Nanobody variants against a Lysinibacillus SmpA/OmlA domain lipoprotein

The target, Lipoprotein SmpA/OmlA domain-containing protein from Lysinibacillus: MIPNSPLQSILILMSIGNCTIVQFNKLENGMTKDQVFEILGGEGAVISESGDVVMYSYNGKSLGANASLMFQGSKLMNKTQMVLEYM

The starting nanobody, numbered sequentially along the chain: EVQLVESGGGLVQAGGSLRLSCAASGSISTVFQQRWYRQAPGKQRELVASIQADGYTQYVDSVKGRFTISRDNAENTLYLQMNSLKPEDTAVYYCWDYAFNGGFLQYWGQGTQVTVSS

Here is the predicted structure of the unmutated complex.
Amino acid sequence: MIPNSPLQSILILMSIGNCTIVQFNKLENGMTKDQVFEILGGEGAVISESGDVVMYSYNGKSLGANASLMFQGSKLMNKTQMVLEYM
Amino acid sequence: EVQLVESGGGLVQAGGSLRLSCAASGSISTVFQQRWYRQAPGKQRELVASIQADGYTQYVDSVKGRFTISRDNAENTLYLQMNSLKPEDTAVYYCWDYAFNGGFLQYWGQGTQVTVSS
Repeated sequence: MIPNSPLQSILILMSIGNCTIVQFNKLENGMTKDQVFEILGGEGAVISESGDVVMYSYNGKSLGANASLMFQGSKLMNKTQMVLEYM
Repeated sequence: EVQLVESGGGLVQAGGSLRLSCAASGSISTVFQQRWYRQAPGKQRELVASIQADGYTQYVDSVKGRFTISRDNAENTLYLQMNSLKPEDTAVYYCWDYAFNGGFLQYWGQGTQVTVSS
């Protein structure tokens, strides 16, 4: 939603669009948060932080579409998706 | 072992309303998405509504404007408010959670019957 920019200027962030399967497939384990956020167009919703593990959720376009990511030690360690579309 | 338990189903006349609830009977560490599904007699189970971890909701077209999915985080309870019910809404309704608990896992409820009479 809100980008990590200091000048967010707006609530509108349209900044994070729906995650697509094309974006999701570009993700690789071992990527940093910055790399992942650039590919996905922003920071997803943080749904859990415990120790060095952080979990993010990204919405997709279709009913039920989601990408779920787990970072450990600031590196992507697991990714899953449901029903993401190409566009 | 987490179990999801639905409640609030029943018999209602067309045009009426029901509110379904779904509560977990155990500890779920991290929930990414929750859904309501329904299954009418002789039909395949269909996805009715979803709510993402950030609160974003989506619906199947046939229930848009009539059904509302919501979550009370303090009560750890998922709801489906069903208004303007039609006989076609008759089905067993199931809640579903997608969560991380040592792995990405899905949890299903046992279902609650909704019957809408003409």

All structures and effects on binding described here are computed predictions, not laboratory measurements.

The variant A53P+Y56K+Q106D is predicted to weaken binding greatly. In the starting binder, A53 and Y56 in CDR2 rest against the target's I47 and N59, while Q106 in CDR3 only grazes its M82. Proline restricts the backbone and lysine replaces a ring with a flexible, charged chain, but the variant has no reliable placement from which to judge either.

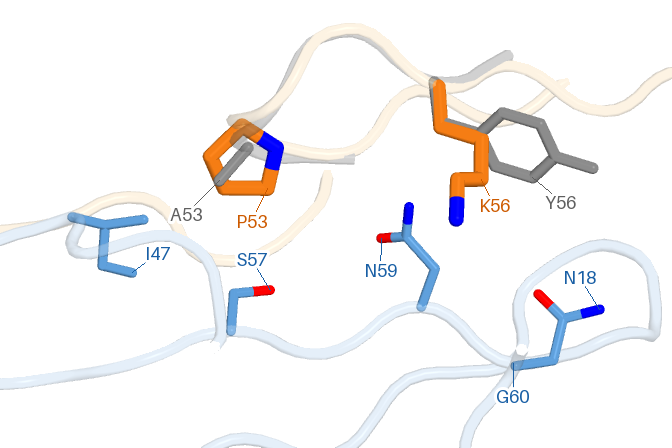
Y56K and A53P overlaid on the earlier pose near target I47 and N59, with old side chains gray, new ones orange and target residues blue. Throughout, dashed lines are the polar contacts of just the one model drawn; the text goes by what most predictions agree on, which may be fewer bonds.

With Y98D+F100M, computed binding goes down sharply from the start. In CDR3, Y98 hydrogen-bonds to the target's T80 and lies against its M82, and F100 covers its M55 and M70. The new pose is uncertain, but removing both rings and bringing a charge toward methionine plausibly spoils this nonpolar contact.

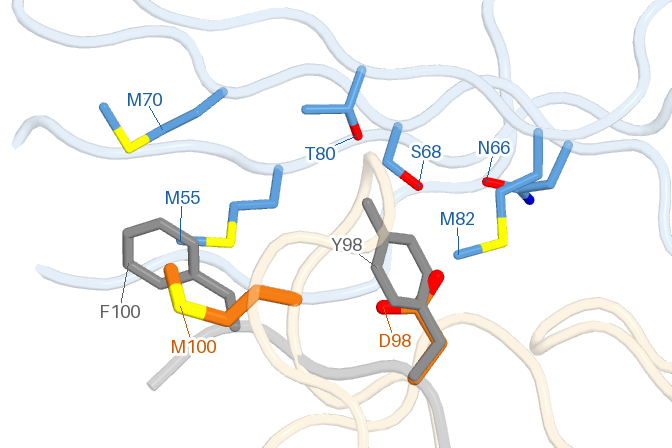
F100M and Y98D overlaid on the earlier pose, with target M55, M70, T80 and M82.

Predicted binding is reduced for S50Y+F100Y, again with no dependable pose. S50 in CDR2 hydrogen-bonds to the backbone of the target's G64, where tyrosine may be too bulky. F100Y keeps the ring but adds a hydroxyl near the target's methionines. The starting design remains the current lead.

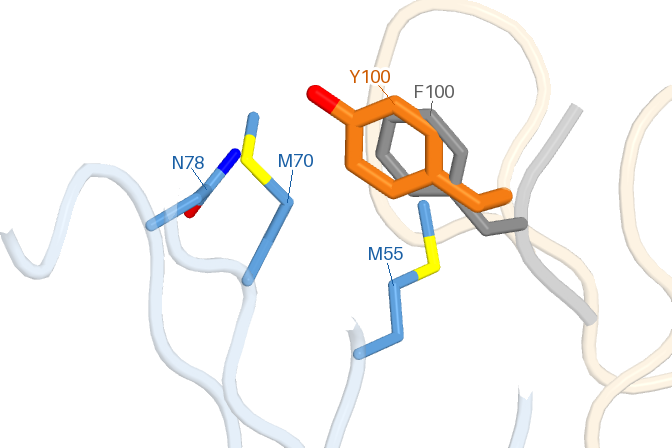
F100Y beside target M55, M70 and N78.

Q33Y+Y56N+Y98F is predicted to strengthen binding and becomes the current lead. In CDR1, Q33 touches the target's G64 and bonds to its backbone, whereas Y33 hydrogen-bonds to target S57 and leans on N66. Tyrosine offers both a flat face and a hydroxyl, which may suit this polar stretch of sheet. F98 gives up the hydrogen bond to target T80 but sits against T80 and M82, and N56 has no lasting contact.

The rest of the binder adjusts too. Q52 gains target I47 and a hydrogen bond to S57, and R35 settles against G64. T30 loses target I47 and its bond to S48, and S50 loses its bond to G64. No single change can be credited.

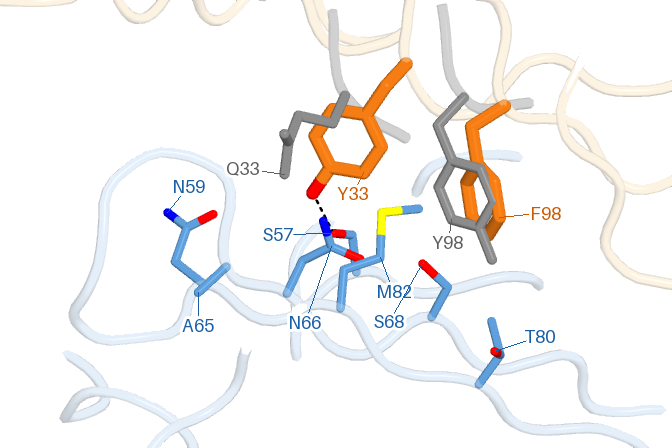
Y98F and Q33Y among target S57, N66, T80 and M82.

Computed binding goes up again with D54N+N56Y, the new current lead. D54 only brushes the target's A45 and V46, while the neutral N54 meets S9 near the target's N-terminus. The restored Y56 lies against target I10, L13 and N59 and hydrogen-bonds to N59. Either the removed charge or the returning ring could account for the gain.

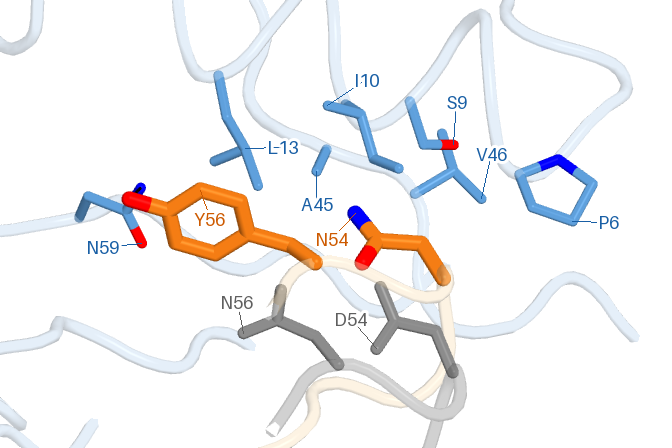
D54N and N56Y with target S9, I10, L13 and N59.

For Y33N+N54Q+F98T, predicted binding is greatly reduced and the pose is unresolved. Small polar side chains replace the binder's rings at target S57 and N66 and at T80 and M82, probably leaving those surfaces poorly covered. The longer amide at 54, where asparagine meets target S9, cannot be assessed separately.

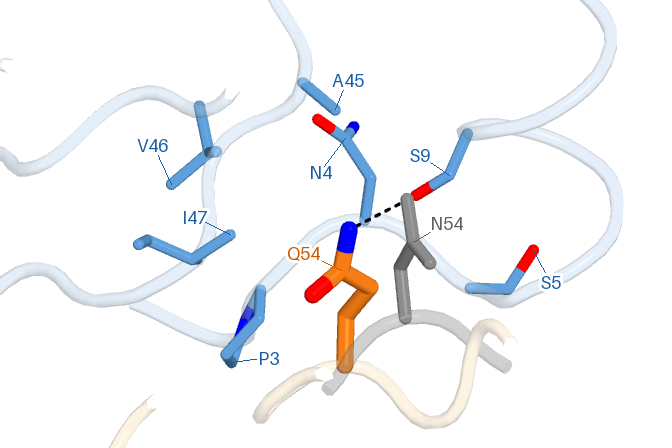
N54Q near target S9, A45, V46 and I47.

Y33I+Y56L+Y59H is predicted to weaken binding substantially. The binder's Y33 and Y56 hydrogen-bond to the target's S57 and N59, which isoleucine and leucine side chains cannot do. Y59 in CDR2 only skims target L63. Lost rings and hydroxyls are a reasonable explanation, though no trustworthy pose confirms it.

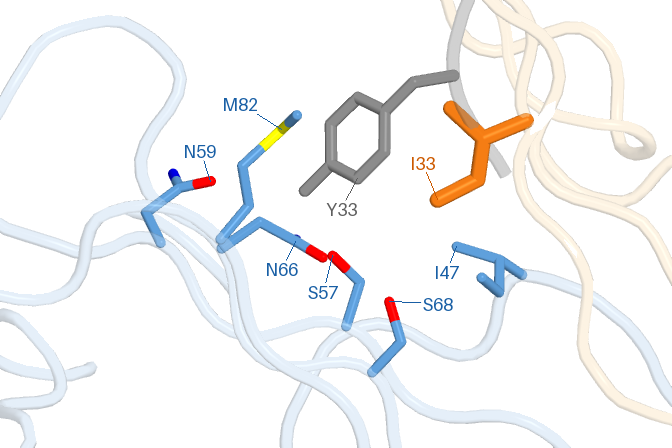
Y33I near target S57, N66, S68 and M82.

Computed binding goes down steeply with F32Q+Q52M+F104Y, and the binder's placement is uncertain. F32 in CDR1 covers the target's I47, M55 and S68, a largely nonpolar patch that may suit an amide poorly. Methionine at 52 cannot keep the hydrogen bond to target S57. F104 in CDR3 spans target S68, L69, N78, K79 and T80, where an added hydroxyl may not fit.

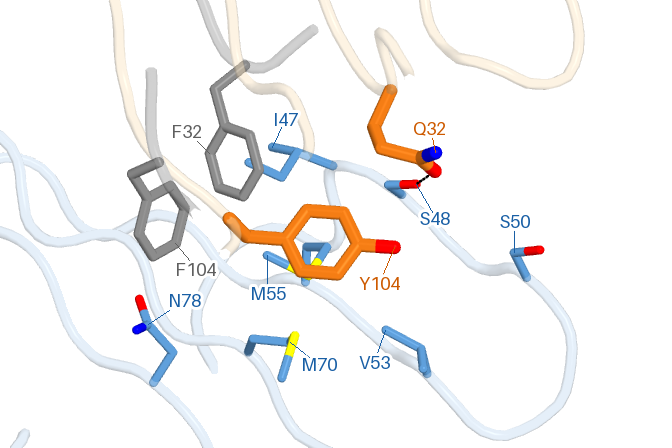
F104Y and F32Q with target I47, M55, M70 and N78.

Q52E+F100W leaves predicted binding much reduced. W100 reaches the same target residues as F100, namely M55, M70 and N78. Q52 lies on target I47 and bonds to S57, but E52 makes only glancing contact with I47 and N59. This points toward the glutamate, which is charged and lacks the amide's hydrogen-bond donor, though a cost from the larger ring is not excluded.

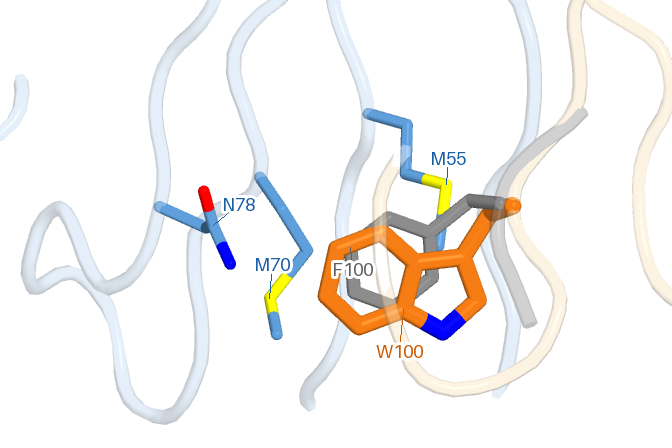
F100W beside target M55, M70 and N78.

With A53P+Y59A, computed binding also goes down by a wide margin. P53 sits more firmly on the target's I47 than alanine does, position 59 still just grazes target L63, and F104 gains target M70. However, the binder's Q52 loses both I47 and its bond to S57. Proline may distort CDR2, or removing Y59 may cost the loop internal support.

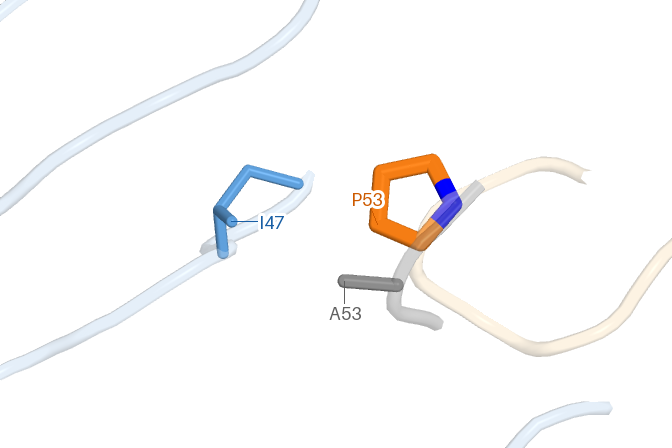
A53P beside target I47.

F32D+N54F is predicted to weaken binding severely, with no credible pose. Aspartate puts a charge where F32 covers the target's I47 and M55, and burying it there would probably be costly. Phenylalanine also brings much more bulk to the spot where N54 meets target S9.

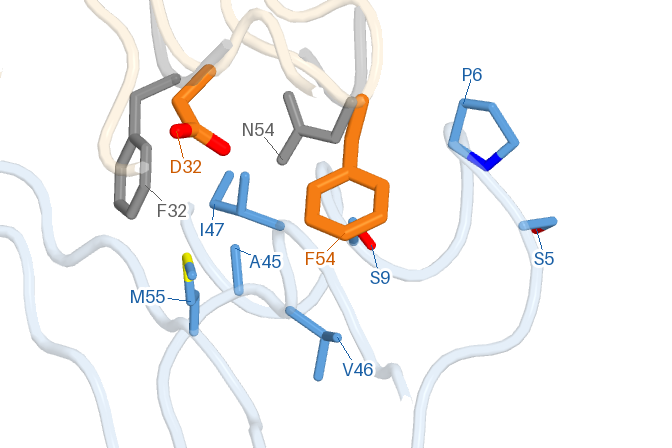
F32D and N54F overlaid on the earlier pose, with target S9, I47 and M55.

Predicted binding is strongly reduced for Q52W+F100L. Tryptophan may be too large for the space Q52 occupies between the target's I47 and S57. Leucine stays hydrophobic but lacks the flat face that F100 presents to target M55, M70 and N78. Both readings are tentative because the pose is unsettled.

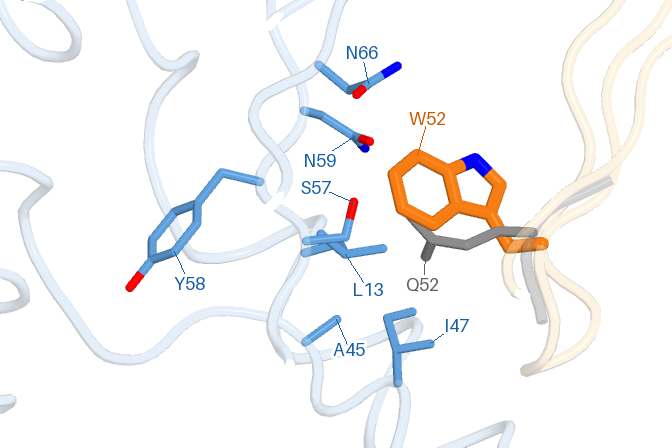
Q52W overlaid on the earlier pose near target I47, S57 and N59.

N54I+G55M sends computed binding far down. I54 has no stable contact to replace that of N54 with the target's S9. G55 only brushes target I10, while M55 of the binder reaches target P6, and Q52 comes away from target I47. Glycine allows backbone angles that other residues resist, so replacing it may reshape the CDR2 turn.

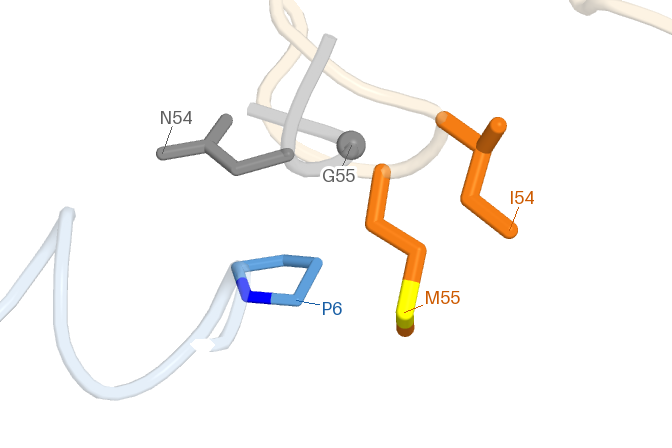
N54I and G55M near target P6, with the earlier binder overlaid on the new pose.

T30N+Y59D+F98L is predicted to weaken binding considerably and yields no convincing pose. T30 in CDR1 touches the target's M55, and asparagine lacks its methyl group. Y59D adds a charge near target L63, and F98L removes the ring from target T80 and M82. Any of these could contribute.

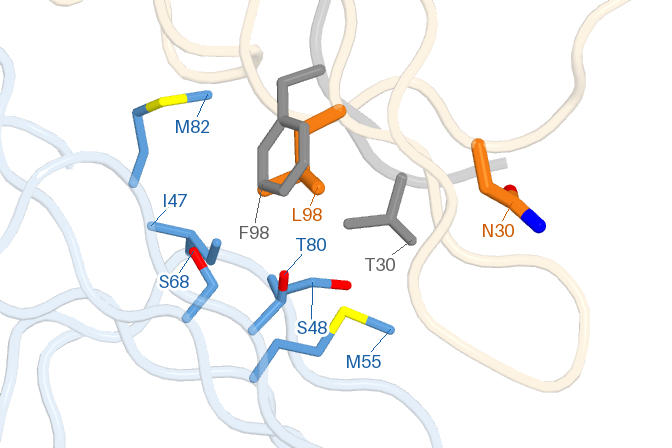
F98L and T30N with target M55, T80 and M82.

Computed binding goes down heavily with Q58V+Y59V in CDR2. V58 lies against the target's L63 as glutamine does, and V59 stays marginal there. Elsewhere, F98 gains target S68 and Q52 loses its bond to target S57. These modest shifts do not explain so large a drop.

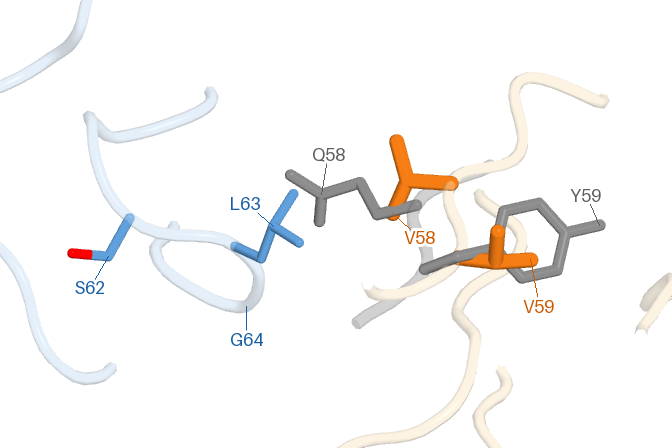
Q58V and Y59V beside target S62, L63 and G64.

Predicted binding is improved by V31I+Q106D, which becomes the current lead. In CDR1, I31 only grazes the target's I47, as valine does, and position 106 makes no lasting contact before or after. The binder's Y33 gains target M82, while Q52 loses its bond to target S57, so that bond appears dispensable. The benefit may be indirect, since neither new side chain accounts for it.

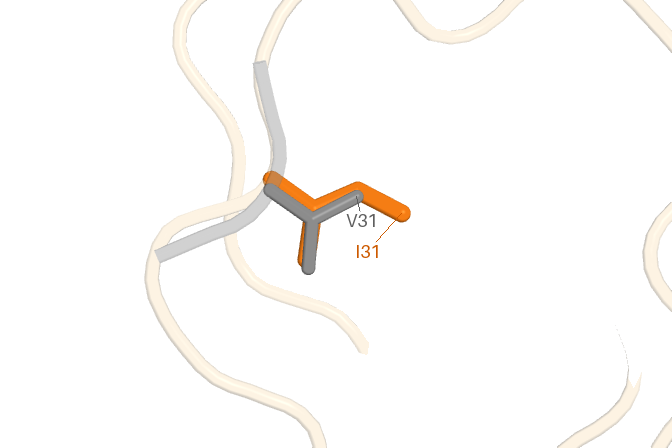
V31I, with no target residue close enough to be drawn.

This last variant is the best overall, with a confidently modelled interface and much stronger predicted binding than the start. It carries V31I+Q33Y+D54N+Y98F+Q106D, with tyrosine back at 56.

Its sequence: EVQLVESGGGLVQAGGSLRLSCAASGSISTIFYQRWYRQAPGKQRELVASIQANGYTQYVDSVKGRFTISRDNAENTLYLQMNSLKPEDTAVYYCWDFAFNGGFLDYWGQGTQVTVSS

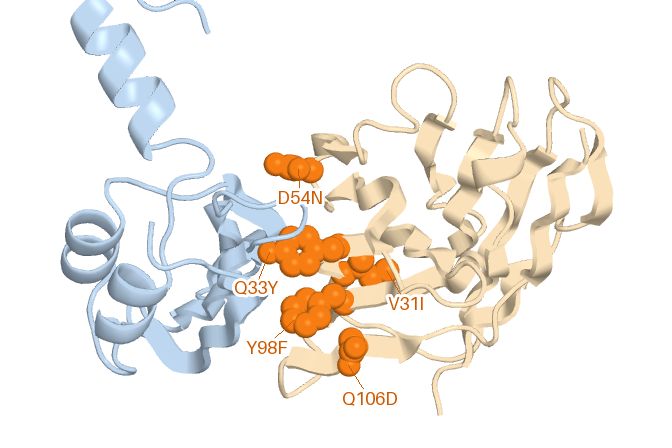
The final complex, with the target pale blue, the binder pale orange and side chains that differ from the start as orange spheres.

The predictions favor a binder that lays aromatic rings across the target's methionine-rich sheet. F32 covers target I47, M55 and S68, F100 covers M55, M70 and N78, and F104 spans S68, L69 and N78 through T80. F98 sits on target T80 and, with W96, on M82. Y33 adds a ring that can also hydrogen-bond, reaching target S57 and S68 while resting on N66 and M82.

Around these rings, the models favor a neutral amide at binder position 52, touching target I47 and bonding to N59, and arginine at 35, bonding to target N66 and the G64 backbone. The binder's L47, Q58 and V60 gather around target L63. N54 and Y56 are carried forward, although their contacts with the target's N-terminal segment are not evident in the final interface.

The predictions disfavor variants that put small, aliphatic or charged side chains in place of the binder's rings, and those that enlarge F100 or F104. They also disfavor variants with Q52, G55 or Y59 replaced, or with proline at 53. Every variant combines changes, so these preferences are firmer as a pattern than at any single position.